# Designing a minibinder surface for a PrcB C-terminal domain-containing protein

## The target surface and the binder that covers it

The surface covered here belongs to the PrcB C-terminal domain-containing protein from Paracoccaceae. It is a mixed surface: a greasy stretch of strand, a flexible loop beside it, and a charged corner where a helix begins. The binder is a 69-residue minibinder that lays strands and one helix across it. Everything described below, structures and outcomes alike, comes from a structure prediction model rather than from measurement, and may not reflect real binding.

Target sequence: MRHGPLILGCLLGLAGCSYEIPDFLGREGAGTGAYQLRPDPPPEPVAIPLRDAVVDQGLYGLILRVYGVAPTQGYYAGDLLAENGGEPDAAGVLAYQLVAVPPDVVEAVGPTRTREIEAALFIPALALKKVKTVRITGADQVRTLRLP

Starting binder sequence: EKIYFEISRDSDNAYTLYYYDDDGNRGRVQAFLDDGGDYVIASSFSVRDEKIYDEIRDLAVSKLKEFIQ

Here is the predicted structure of the unmutated complex.
Amino acid sequence: MRHGPLILGCLLGLAGCSYEIPDFLGREGAGTGAYQLRPDPPPEPVAIPLRDAVVDQGLYGLILRVYGVAPTQGYYAGDLLAENGGEPDAAGVLAYQLVAVPPDVVEAVGPTRTREIEAALFIPALALKKVKTVRITGADQVRTLRLP
Amino acid sequence: EKIYFEISRDSDNAYTLYYYDDDGNRGRVQAFLDDGGDYVIASSFSVRDEKIYDEIRDLAVSKLKEFIQ
Repeated sequence: MRHGPLILGCLLGLAGCSYEIPDFLGREGAGTGAYQLRPDPPPEPVAIPLRDAVVDQGLYGLILRVYGVAPTQGYYAGDLLAENGGEPDAAGVLAYQLVAVPPDVVEAVGPTRTREIEAALFIPALALKKVKTVRITGADQVRTLRLP
Repeated sequence: EKIYFEISRDSDNAYTLYYYDDDGNRGRVQAFLDDGGDYVIASSFSVRDEKIYDEIRDLAVSKLKEFIQ
């Protein structure tokens, strides 16, 4: 936010510290931040519709970015769940599923903007040694990327 | 209102930020260093008001980039 002059004046009062974050990460912070995202055992993520996948060159590996559009607003925490324990199969296919955590309550469909989900991960060069293709499965389609 | 960030360094060249606020908006930003020295950003947010979606996302991205500095 912080801050910024957005809303956050931030971080004022109550706990508006903000911005600074509780770098609670640095300090697990009793899990306050994470707790607010998922106050109870988190809902299981579910597959969402897939729209695109791209690869960028990372430092000593590849950065896989995958874009989806959830069926309604309220989805969050997009993720790529590895299949086969994160290892390629005998045909050299490294497979992921695009998922996101669904909303707690029934939500309106919402404009596309409110349903956009990106997820990314880094694949180290060593992990790519036996990989010929990367397959990403969404709720509605599969995208296959051939590696050079 | 109040905004909270949780930031972690997942590796030497990868970072994750979680965002949440008192209005129930939530999100996550990931950053990975590419081979050109720039960070590739991916984000997903649960923000029901599209009029403030970009504002919230941009705030979170900016915060993560500041942390990486």

In the starting model, the binder's strand 3 places Phe32 on the target's Ile63, Ala120, Leu121 and Phe122. Strand 4 runs beside the target strand containing Ile117 and Glu118, with Val40 reaching Asp56, Ile63 and Arg65. Arg26 and Arg28 of the binder meet the target loop around Tyr76, Ala77 and Gly78. At the charged corner, the binder's Arg48 pairs with target Glu107, and Asp54 on helix 1 pairs with target Arg113. This starting binder is the first baseline.

## Strands 1, 3 and 4 and the loop near target Gln57

The first design combines Glu6Phe on strand 1, Arg26Tyr on strand 3 and Ala42Leu on strand 4. In the baseline, Glu6 packs against target Gly33 and Ala34 and hydrogen-bonds to the backbone of Ala34. Arg26 hydrogen-bonds to the backbone of target Leu37 and to Tyr76, which it also packs against, while Ala42 sits on target Glu118. The design is far inferior by the score, and the baseline stands. The model finds no placement it trusts, so new contacts cannot be read. Swapping two charged side chains for aromatic ones may cost polar contacts, but the three effects cannot be separated.

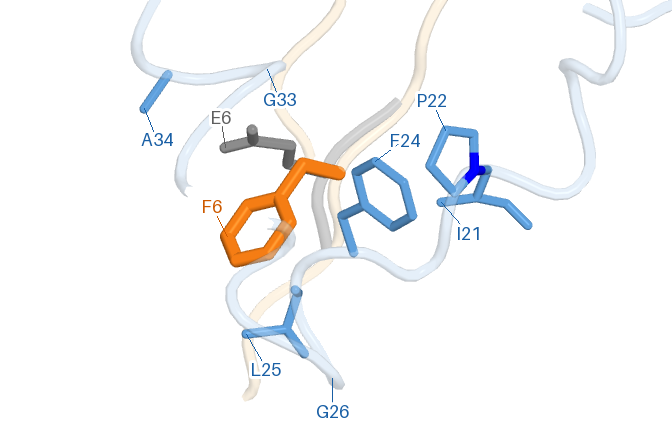
Close-up of Glu6Phe laid onto the earlier design's pose, with the old side chain gray, the new one orange and target residues including Gly33 and Ala34 blue. Here and below, any dashes link polar atoms that lie close in one sampled model; the text follows the consensus of the predictions, so the two can differ.

The next design carries one edit, Asp35Leu, in the loop after strand 3. Asp35 pairs backbone to backbone with target Gln57 and packs against it. Predicted binding is essentially unchanged, and the edit is not carried forward. Leu35 keeps both contacts, although the pose shifts and the binder's Arg48 no longer packs on target Gln73. The tolerance probably reflects a pairing made by the backbone, which does not depend on the side chain's charge.

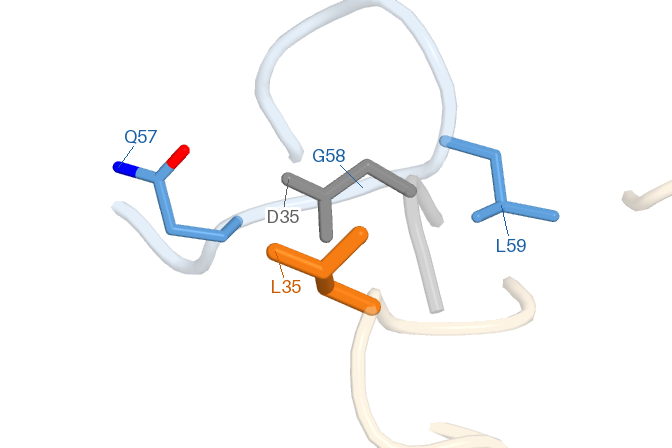
Close-up of Asp35Leu beside target Gln57, Gly58 and Leu59.

Phe5Tyr on strand 1, Leu33Tyr on strand 3 and Glu55Asp on helix 1 come together in the following design. Phe5 grazes target Tyr19 and Ile21, Leu33 lightly touches Gly58, Leu59 and Ile63, and Glu55 packs on target Leu6. This design underperforms the baseline in silico and is set aside. None of the three new residues holds a steady contact with the target. Elsewhere, Gln30 comes away from target Ala120, and Asp35 loses its pairing and packing with Gln57. Added polarity at two greasy positions is a possible cause, though the shorter Asp55 may share in it.

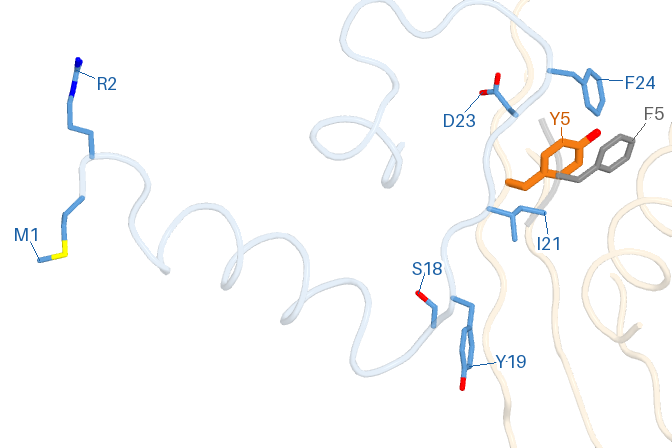
Close-up of Phe5Tyr with nearby target residues including Tyr19, Ile21 and Phe24.

Phe32Trp tests the centre of strand 3 alone. Phe32 packs against four target residues, Ile63, Ala120, Leu121 and Phe122. By the model, the design is far less likely to bind, and Phe32 stays. No reliable pose emerges, so Trp32 has no contacts to describe. Both side chains are aromatic, so size is the likelier problem: the larger tryptophan may not fit where phenylalanine does.

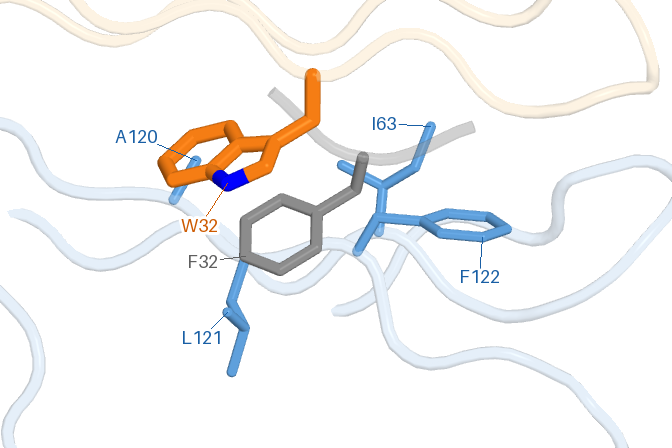
Close-up of Phe32Trp against target Ile63, Ala120, Leu121 and Phe122.

Three tyrosines enter at once in Glu1Tyr, Asp35Tyr and Ile41Tyr. Glu1, at the start of the chain, grazes target Leu11; Asp35 holds Gln57 as before; and Ile41 on strand 4 lightly touches target Arg65 and Glu118. The result is a large predicted loss, and the baseline is kept. Yet Tyr35 retains the pairing and packing with Gln57, and Tyr41 retains its light touches. Tyr1 has no steady contact, and the neighbouring Val40 comes away from target Asp56. These modest changes do not explain so large a drop.

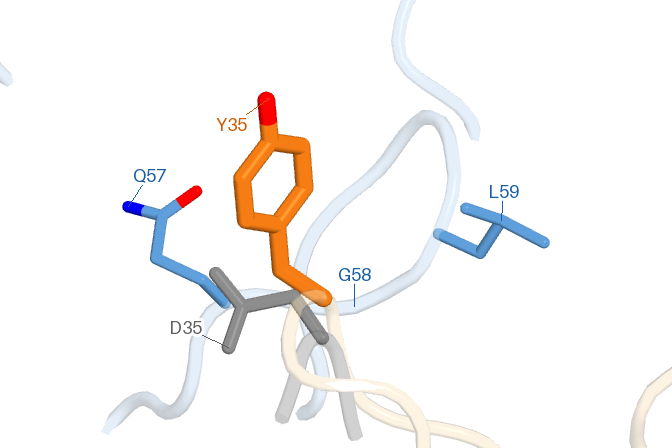
Close-up of Asp35Tyr beside target Gln57, Gly58 and Leu59.

A milder set follows: Glu1Gln, Ile3Val on strand 1 and Asp34Ser at the end of strand 3. Glu1 again only grazes Leu11, Ile3 packs on target Leu8, and Asp34 lightly touches target Gln57, Gly58, Leu59 and Ile63. The score is about level with the baseline, which remains in place. Val3 gives up Leu8 for a light touch on target Phe24, Gln1 makes no steady contact, and Ser34 keeps the touches of Asp34. The pose shift also brings Leu33 onto target Leu59 and Ala42 onto Ala119, so small gains and losses may cancel.

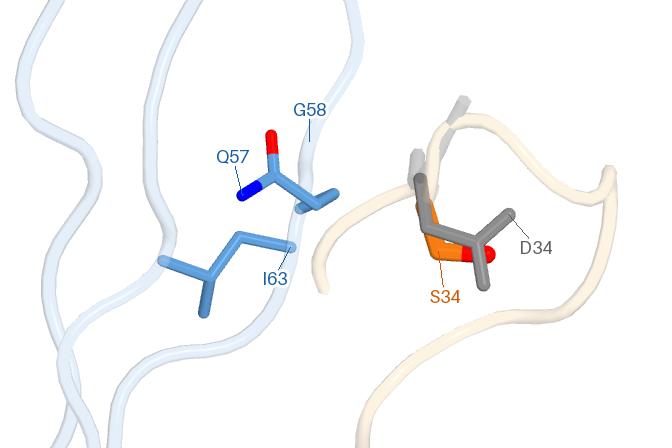
Close-up of Asp34Ser near target Gln57, Gly58 and Ile63.

## Strand 4 along target Glu118, and its neighbour on strand 3

The next design changes strand 4 at three points: Val40Ile, Ser43Ala and Ser46Ala. Val40 packs on target Asp56, Ile63 and Arg65. Ser43 forms hydrogen bonds with Glu118 through its backbone, and Ser46 packs on target Gly74 and Tyr76. The design outperforms the baseline in silico, so all three edits are carried forward. Ile40 and Ala46 keep the contacts of the residues they replace, and Ala43 keeps a backbone hydrogen bond to Glu118. Ser44 now hydrogen-bonds to the backbone of Glu118 instead of Gly78, while Gln30 loses its packing on Ala120. Placing fewer hydroxyl groups against the target may help, but the edits share the credit.

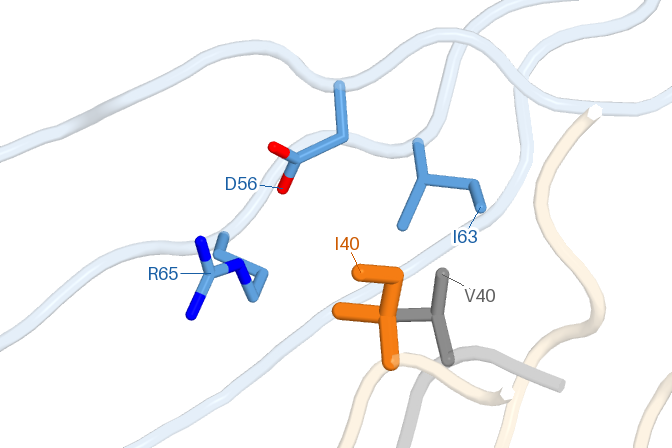
Close-up of Val40Ile with target Asp56, Ile63 and Arg65.

Leu33Ala then trims a strand 3 side chain that, in the new baseline, packs on target Leu59. Predicted binding does not move appreciably, and Leu33 is retained. Ala33 only brushes Gly58, Leu59 and Ile63, while the binder's Tyr20 gains packing on target Pro39. The packing on Leu59 therefore seems to contribute little, perhaps because alanine is still nonpolar enough for this spot.

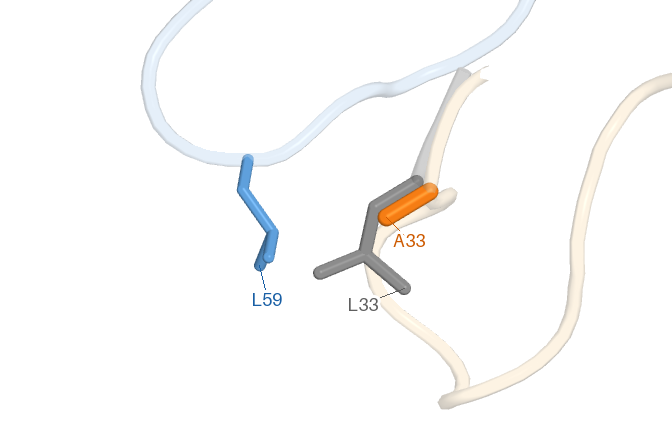
Close-up of Leu33Ala beside target Leu59.

## Strand 3 facing target Tyr76, and the binder's inner positions

Arg26Lys exchanges one positive side chain for another on strand 3. In the current baseline, Arg26 packs on target Tyr76. The lysine version is superior by the score, and as the only edit it earns the gain; it joins the baseline. Lys26 packs on Tyr76 just as arginine does. Around it, Tyr20 moves from target Leu37 to Pro39, and Arg28 gains a salt bridge with target Asp79. The contacts at position 26 itself do not explain the improvement.

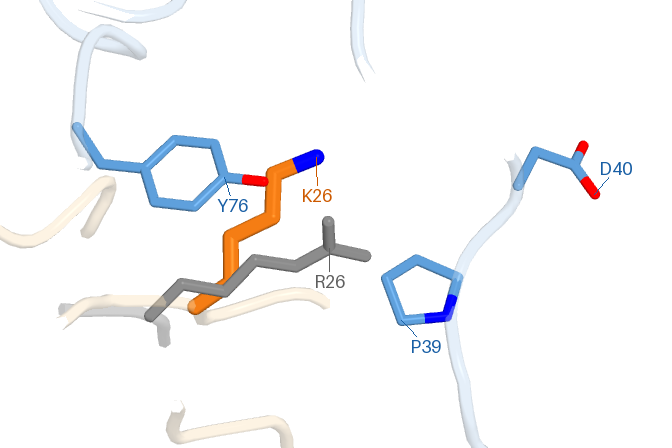
Close-up of Arg26Lys with target Pro39, Asp40 and Tyr76.

Another design joins Ile7Val on strand 1, Asp35Ile in the loop and Phe45Tyr on strand 4. Ile7 packs on target Ile21, Asp35 pairs with and packs on Gln57, and Phe45 lightly touches target Tyr75, Tyr76 and Thr114. This one is far inferior to the baseline in silico and is dropped. Val7 loses Ile21, whereas Ile35 and Tyr45 keep the earlier contacts. Asn13 gains a hydrogen bond to the backbone of target Leu59, but Arg28 loses its salt bridge with Asp79 and Tyr53 comes off Thr114. With gains and losses so mixed, the contacts leave the size of the fall unexplained.

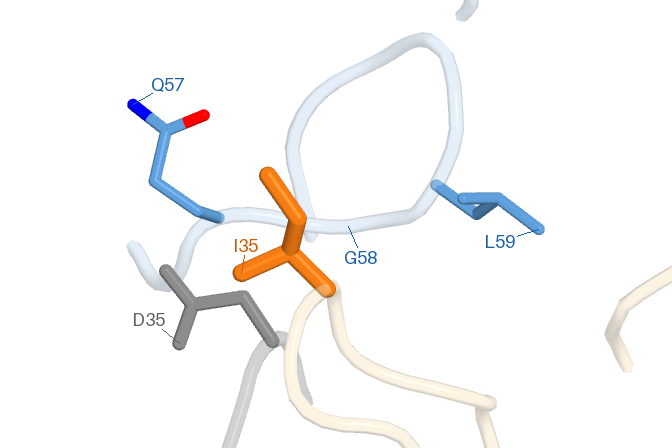
Close-up of Asp35Ile beside target Gln57, Gly58 and Leu59.

## Helix 1 and the charged corner at target Arg113

Here the edits are Gln30Arg on strand 3 and Arg57Tyr and Lys65Leu on helix 1. Gln30 hydrogen-bonds to the backbone of target Ala120. Arg57 forms a salt bridge with Glu118 but lies near target Arg113, which carries the same charge; Lys65 has no steady contact. The model gives a predicted gain, and all three edits enter the baseline. Tyr57 hydrogen-bonds to Glu118 and packs on it, Arg30 only grazes Asp79 and Ala120, and Leu65 still touches nothing on the target. Glu50 now also packs on Arg113, and Tyr53 hydrogen-bonds to the backbone of target Glu116. Removing a like charge near Arg113 is a plausible benefit, though it is not isolated from the other two edits.

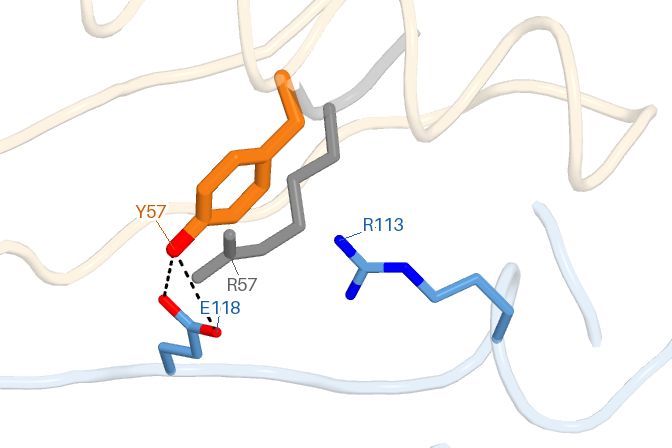
Close-up of Arg57Tyr with target Arg113 and Glu118.

Arg30His, Leu33Trp and Glu50Asp are tried together next. Arg30 makes only light contact with Asp79 and Ala120, Leu33 packs on Leu59, and Glu50 on helix 1 packs on target Pro111 and Arg113. Predicted binding is reduced, and the baseline holds. Trp33 reaches a new area, packing on target Arg2 and His3 and hydrogen-bonding to the backbone of Arg2. Asp50 keeps Pro111 but not Arg113, and His30 grazes only Ala120. Meanwhile Phe32 loses Ile63, and Asp35 loses Gln57. The bulk of tryptophan may disturb these neighbours, but the other edits could contribute.

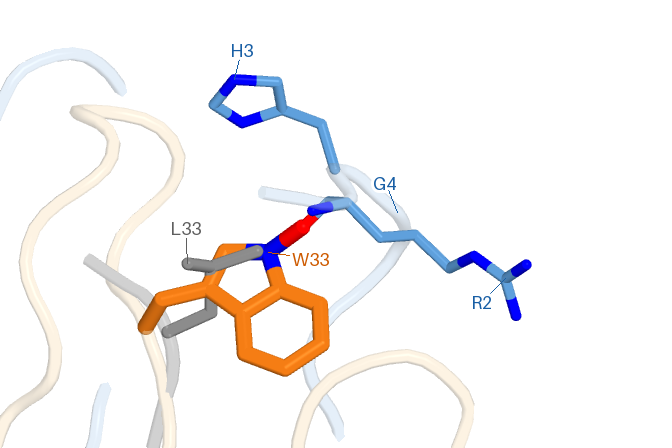
Close-up of Leu33Trp, with the old binder laid onto the new pose and target Arg2, His3 and Gly4 drawn.

Lys26Gln, Arg48Gln and Asp54Leu remove three charges in one design. Lys26 packs on Tyr76; Arg48, in the loop before helix 1, packs on Gln73 and forms a salt bridge with target Glu107; Asp54 forms one with Arg113. By the model, this design is much less likely to bind, and none of its edits is kept. The prediction offers no dependable pose to inspect. Two of the lost charges had opposite partners on the target, which is a reasonable explanation for the combined effect.

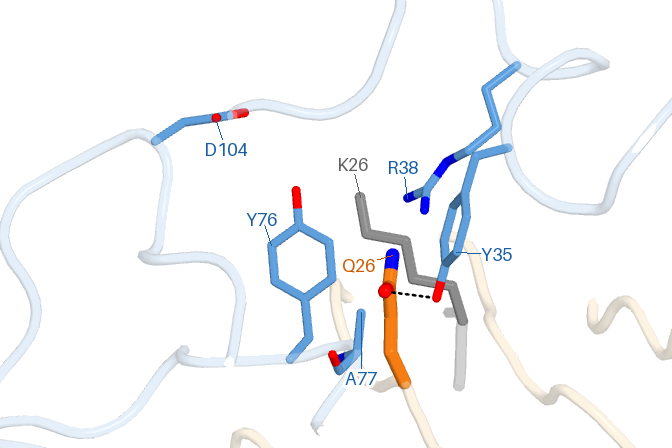
Close-up of Lys26Gln with target residues including Arg38, Tyr76 and Ala77.

## Strand 3 at target Asp79, and positions around the edge

Asn13Thr, Arg28Lys and Lys63Glu form the next set. Asn13 grazes Leu59 from a loop, and Lys63 on helix 1 has no steady contact. Arg28 does more: it packs on Ala77, hydrogen-bonds to the backbone of Gly78 and forms a salt bridge with Asp79. The design matches the baseline within a narrow margin, and the baseline is unchanged. Lys28 keeps only the packing on Ala77, Thr13 still grazes Leu59, and Glu63 lightly touches target Tyr19. Ser44 switches its hydrogen bond from the backbone of Glu118 to that of Ala77, and Ile40 regains Asp56. These new contacts may offset what Lys28 gives up.

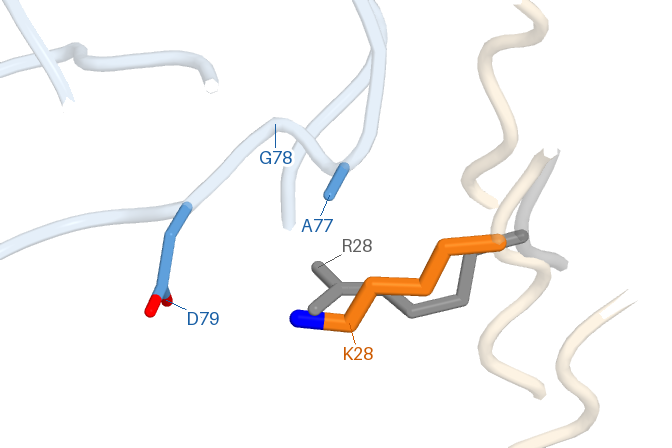
Close-up of Arg28Lys, from the design that also carries Asn13Thr and Lys63Glu, with target Ala77, Gly78 and Asp79.

Arg28Lys returns in different company, with Asp34Thr on strand 3 and Ile52Thr on helix 1. Arg28 has the three contacts just described, Asp34 lightly touches residues from Gln57 to Ile63, and Ile52 does not contact the target steadily. A large predicted loss follows, and the baseline stays. Lys28 this time keeps both Ala77 and the backbone of Gly78, losing only Asp79. Thr34 and Thr52 have no steady contacts, Asp35 gives up its pairing with Gln57, and Glu6 comes off target Arg38. Since Ile52 does not touch the target, a polar threonine there might instead weaken the binder's own packing, but this set cannot show that.

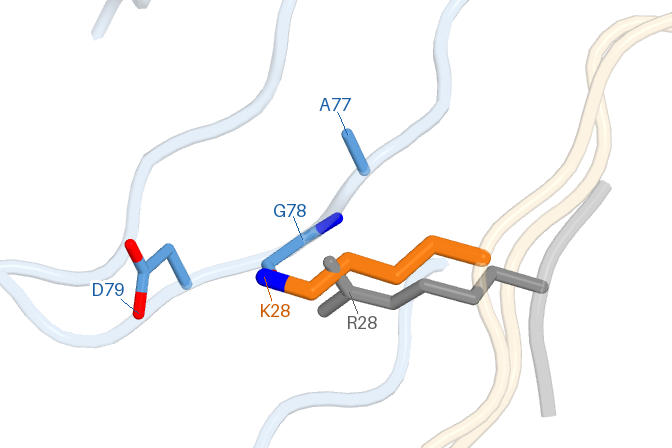
Close-up of Arg28Lys, from the design that also carries Asp34Thr and Ile52Thr, with target Ala77, Gly78 and Asp79.

Asp34Thr is then tested alone, starting from the same light touches on target Gln57, Gly58, Leu59 and Ile63. Its score is practically the same as the baseline's, and Asp34 remains. Thr34 keeps every one of those touches; Ile40 gains Asp56 while Glu6 loses Arg38. A position with such light contact probably has little need of a charge. On its own, then, this edit does not account for the fall of the previous design.

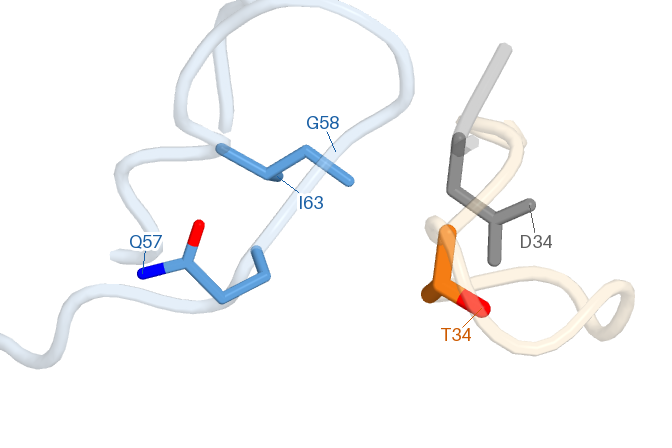
Close-up of Asp34Thr near target Gln57, Gly58 and Ile63.

Asp23Lys reverses a charge in a binder loop that has no steady contact with the target. Predicted binding is unchanged, and the edit is not adopted. Lys23 also stays clear of the target, although a shift in pose lets the binder's Tyr4 pack on Ala34. Distance from the target is the likely reason that even a reversed charge matters so little.

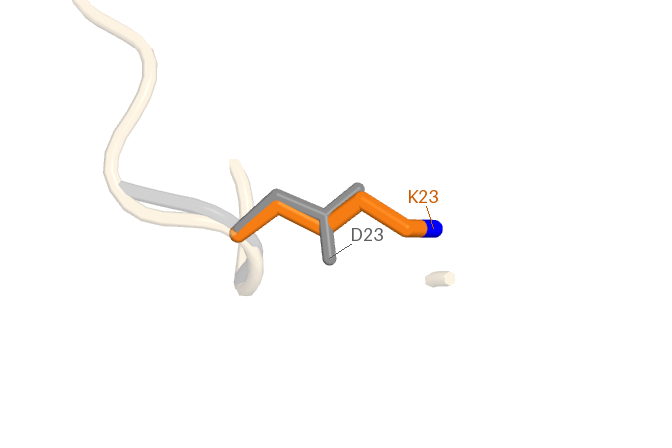
Close-up of Asp23Lys, with the old binder laid onto the new pose and no target residue close enough to be drawn.

Ile7Trp and Ser8Asp on strand 1 are combined with Tyr18Trp on strand 2. Ile7 and Ser8 each graze target Asp23, and Tyr18 has no steady contact. The model scores this design about equal to the baseline, which is retained. Trp18 now packs on Tyr76 and Ala77, while Trp7 and Asp8 lose their light touches. The added aromatic contact brings no net predicted advantage, perhaps because it is offset elsewhere.

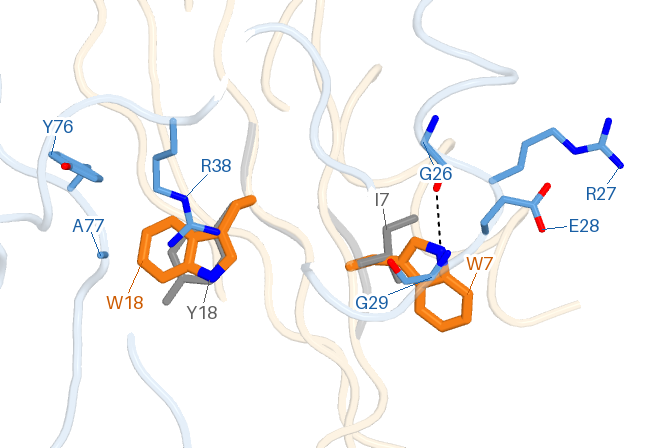
Close-up of Ile7Trp and Tyr18Trp, with the old binder laid onto the new pose and target residues including Arg38, Tyr76 and Ala77.

Ala42Thr, Ser44Leu and Arg48Leu alter strand 4 and the loop that follows it. Ala42 packs on Glu118, Ala119 and Ala120. Ser44 packs on Tyr76 and Ile117 and hydrogen-bonds to the backbone of Glu118, while Arg48 packs on Gln73 and pairs with Glu107. The design is far inferior by the score, and the baseline is retained. With no trustworthy pose, the new side chains cannot be placed. Leucine can replace neither the hydrogen bond of Ser44 nor the charge of Arg48, which may explain much of the loss, though Thr42 could also contribute.

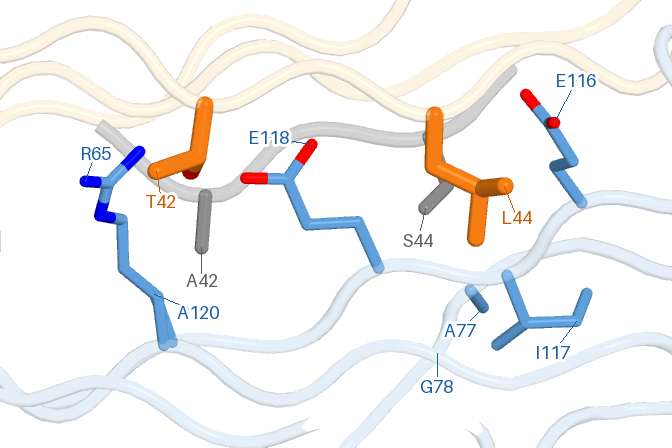
Close-up of Ser44Leu and Ala42Thr with target residues including Gly78, Ile117, Glu118 and Ala120.

## The complete interface

The best design overall is the baseline that carries Val40Ile, Ser43Ala, Ser46Ala, Arg26Lys, Gln30Arg, Arg57Tyr and Lys65Leu. It is far superior to the starting binder by the score, and the model is confident in its predicted interface.

Final binder sequence: EKIYFEISRDSDNAYTLYYYDDDGNKGRVRAFLDDGGDYIIAASFAVRDEKIYDEIYDLAVSKLLEFIQ

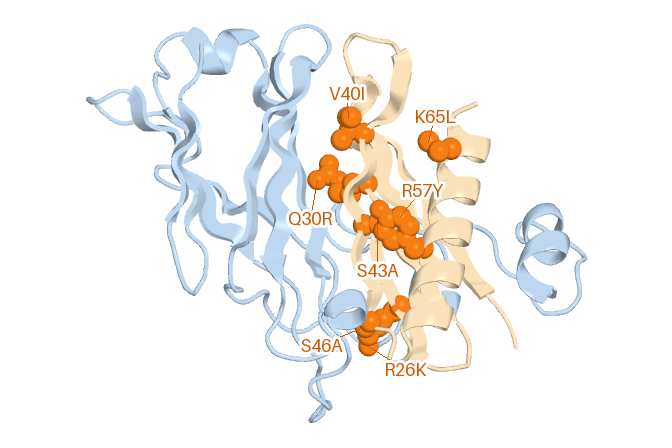
The whole final complex, with the target pale blue, the binder pale orange and the side chains that differ from the start shown as orange spheres.

## What this target wants from a binder

The predictions favor a greasy centre. Phenylalanine at binder position 32 covers target Ile63, Ala120, Leu121 and Phe122, and tryptophan fails there even as a lone edit. Isoleucine at 40 suits the neighbouring Ile63 and Arg65, although its benefit is not separated from that of the alanines at 43 and 46.

Along target Glu118, small side chains are favored. Alanine at 42, 43 and 46 and serine at 44 belong to the best design, while leucine or threonine at 42 and leucine at 44 appear only in sets that fail badly. Those sets carry other edits, so the warning is strong for the combinations and weaker for each residue.

Around the target loop at Tyr76 to Asp79, positive side chains are favored. Lysine at 26 beats arginine in a clean comparison. At 28, arginine makes the fuller contacts, but lysine is tolerated in one set. At the charged corner, Arg48 opposite target Glu107 and Asp54 opposite target Arg113 are best kept, since the sets that remove them collapse. Tyrosine at 57, which meets Glu118 without placing a positive charge near Arg113, looks preferable to arginine, with its share of the gain unproven.

Other positions are more forgiving. Leucine at 35, alanine at 33, threonine at 34 and lysine at 23 each leave the prediction level when tested alone, so these sites offer room for change but no evident gain. Tolerance of one residue does not extend to all: larger aromatics at 33 and 35 appear only in weaker sets. What the predictions advise against is crowding position 32, putting bulk along Glu118, and stripping charges that have an opposite partner on the target.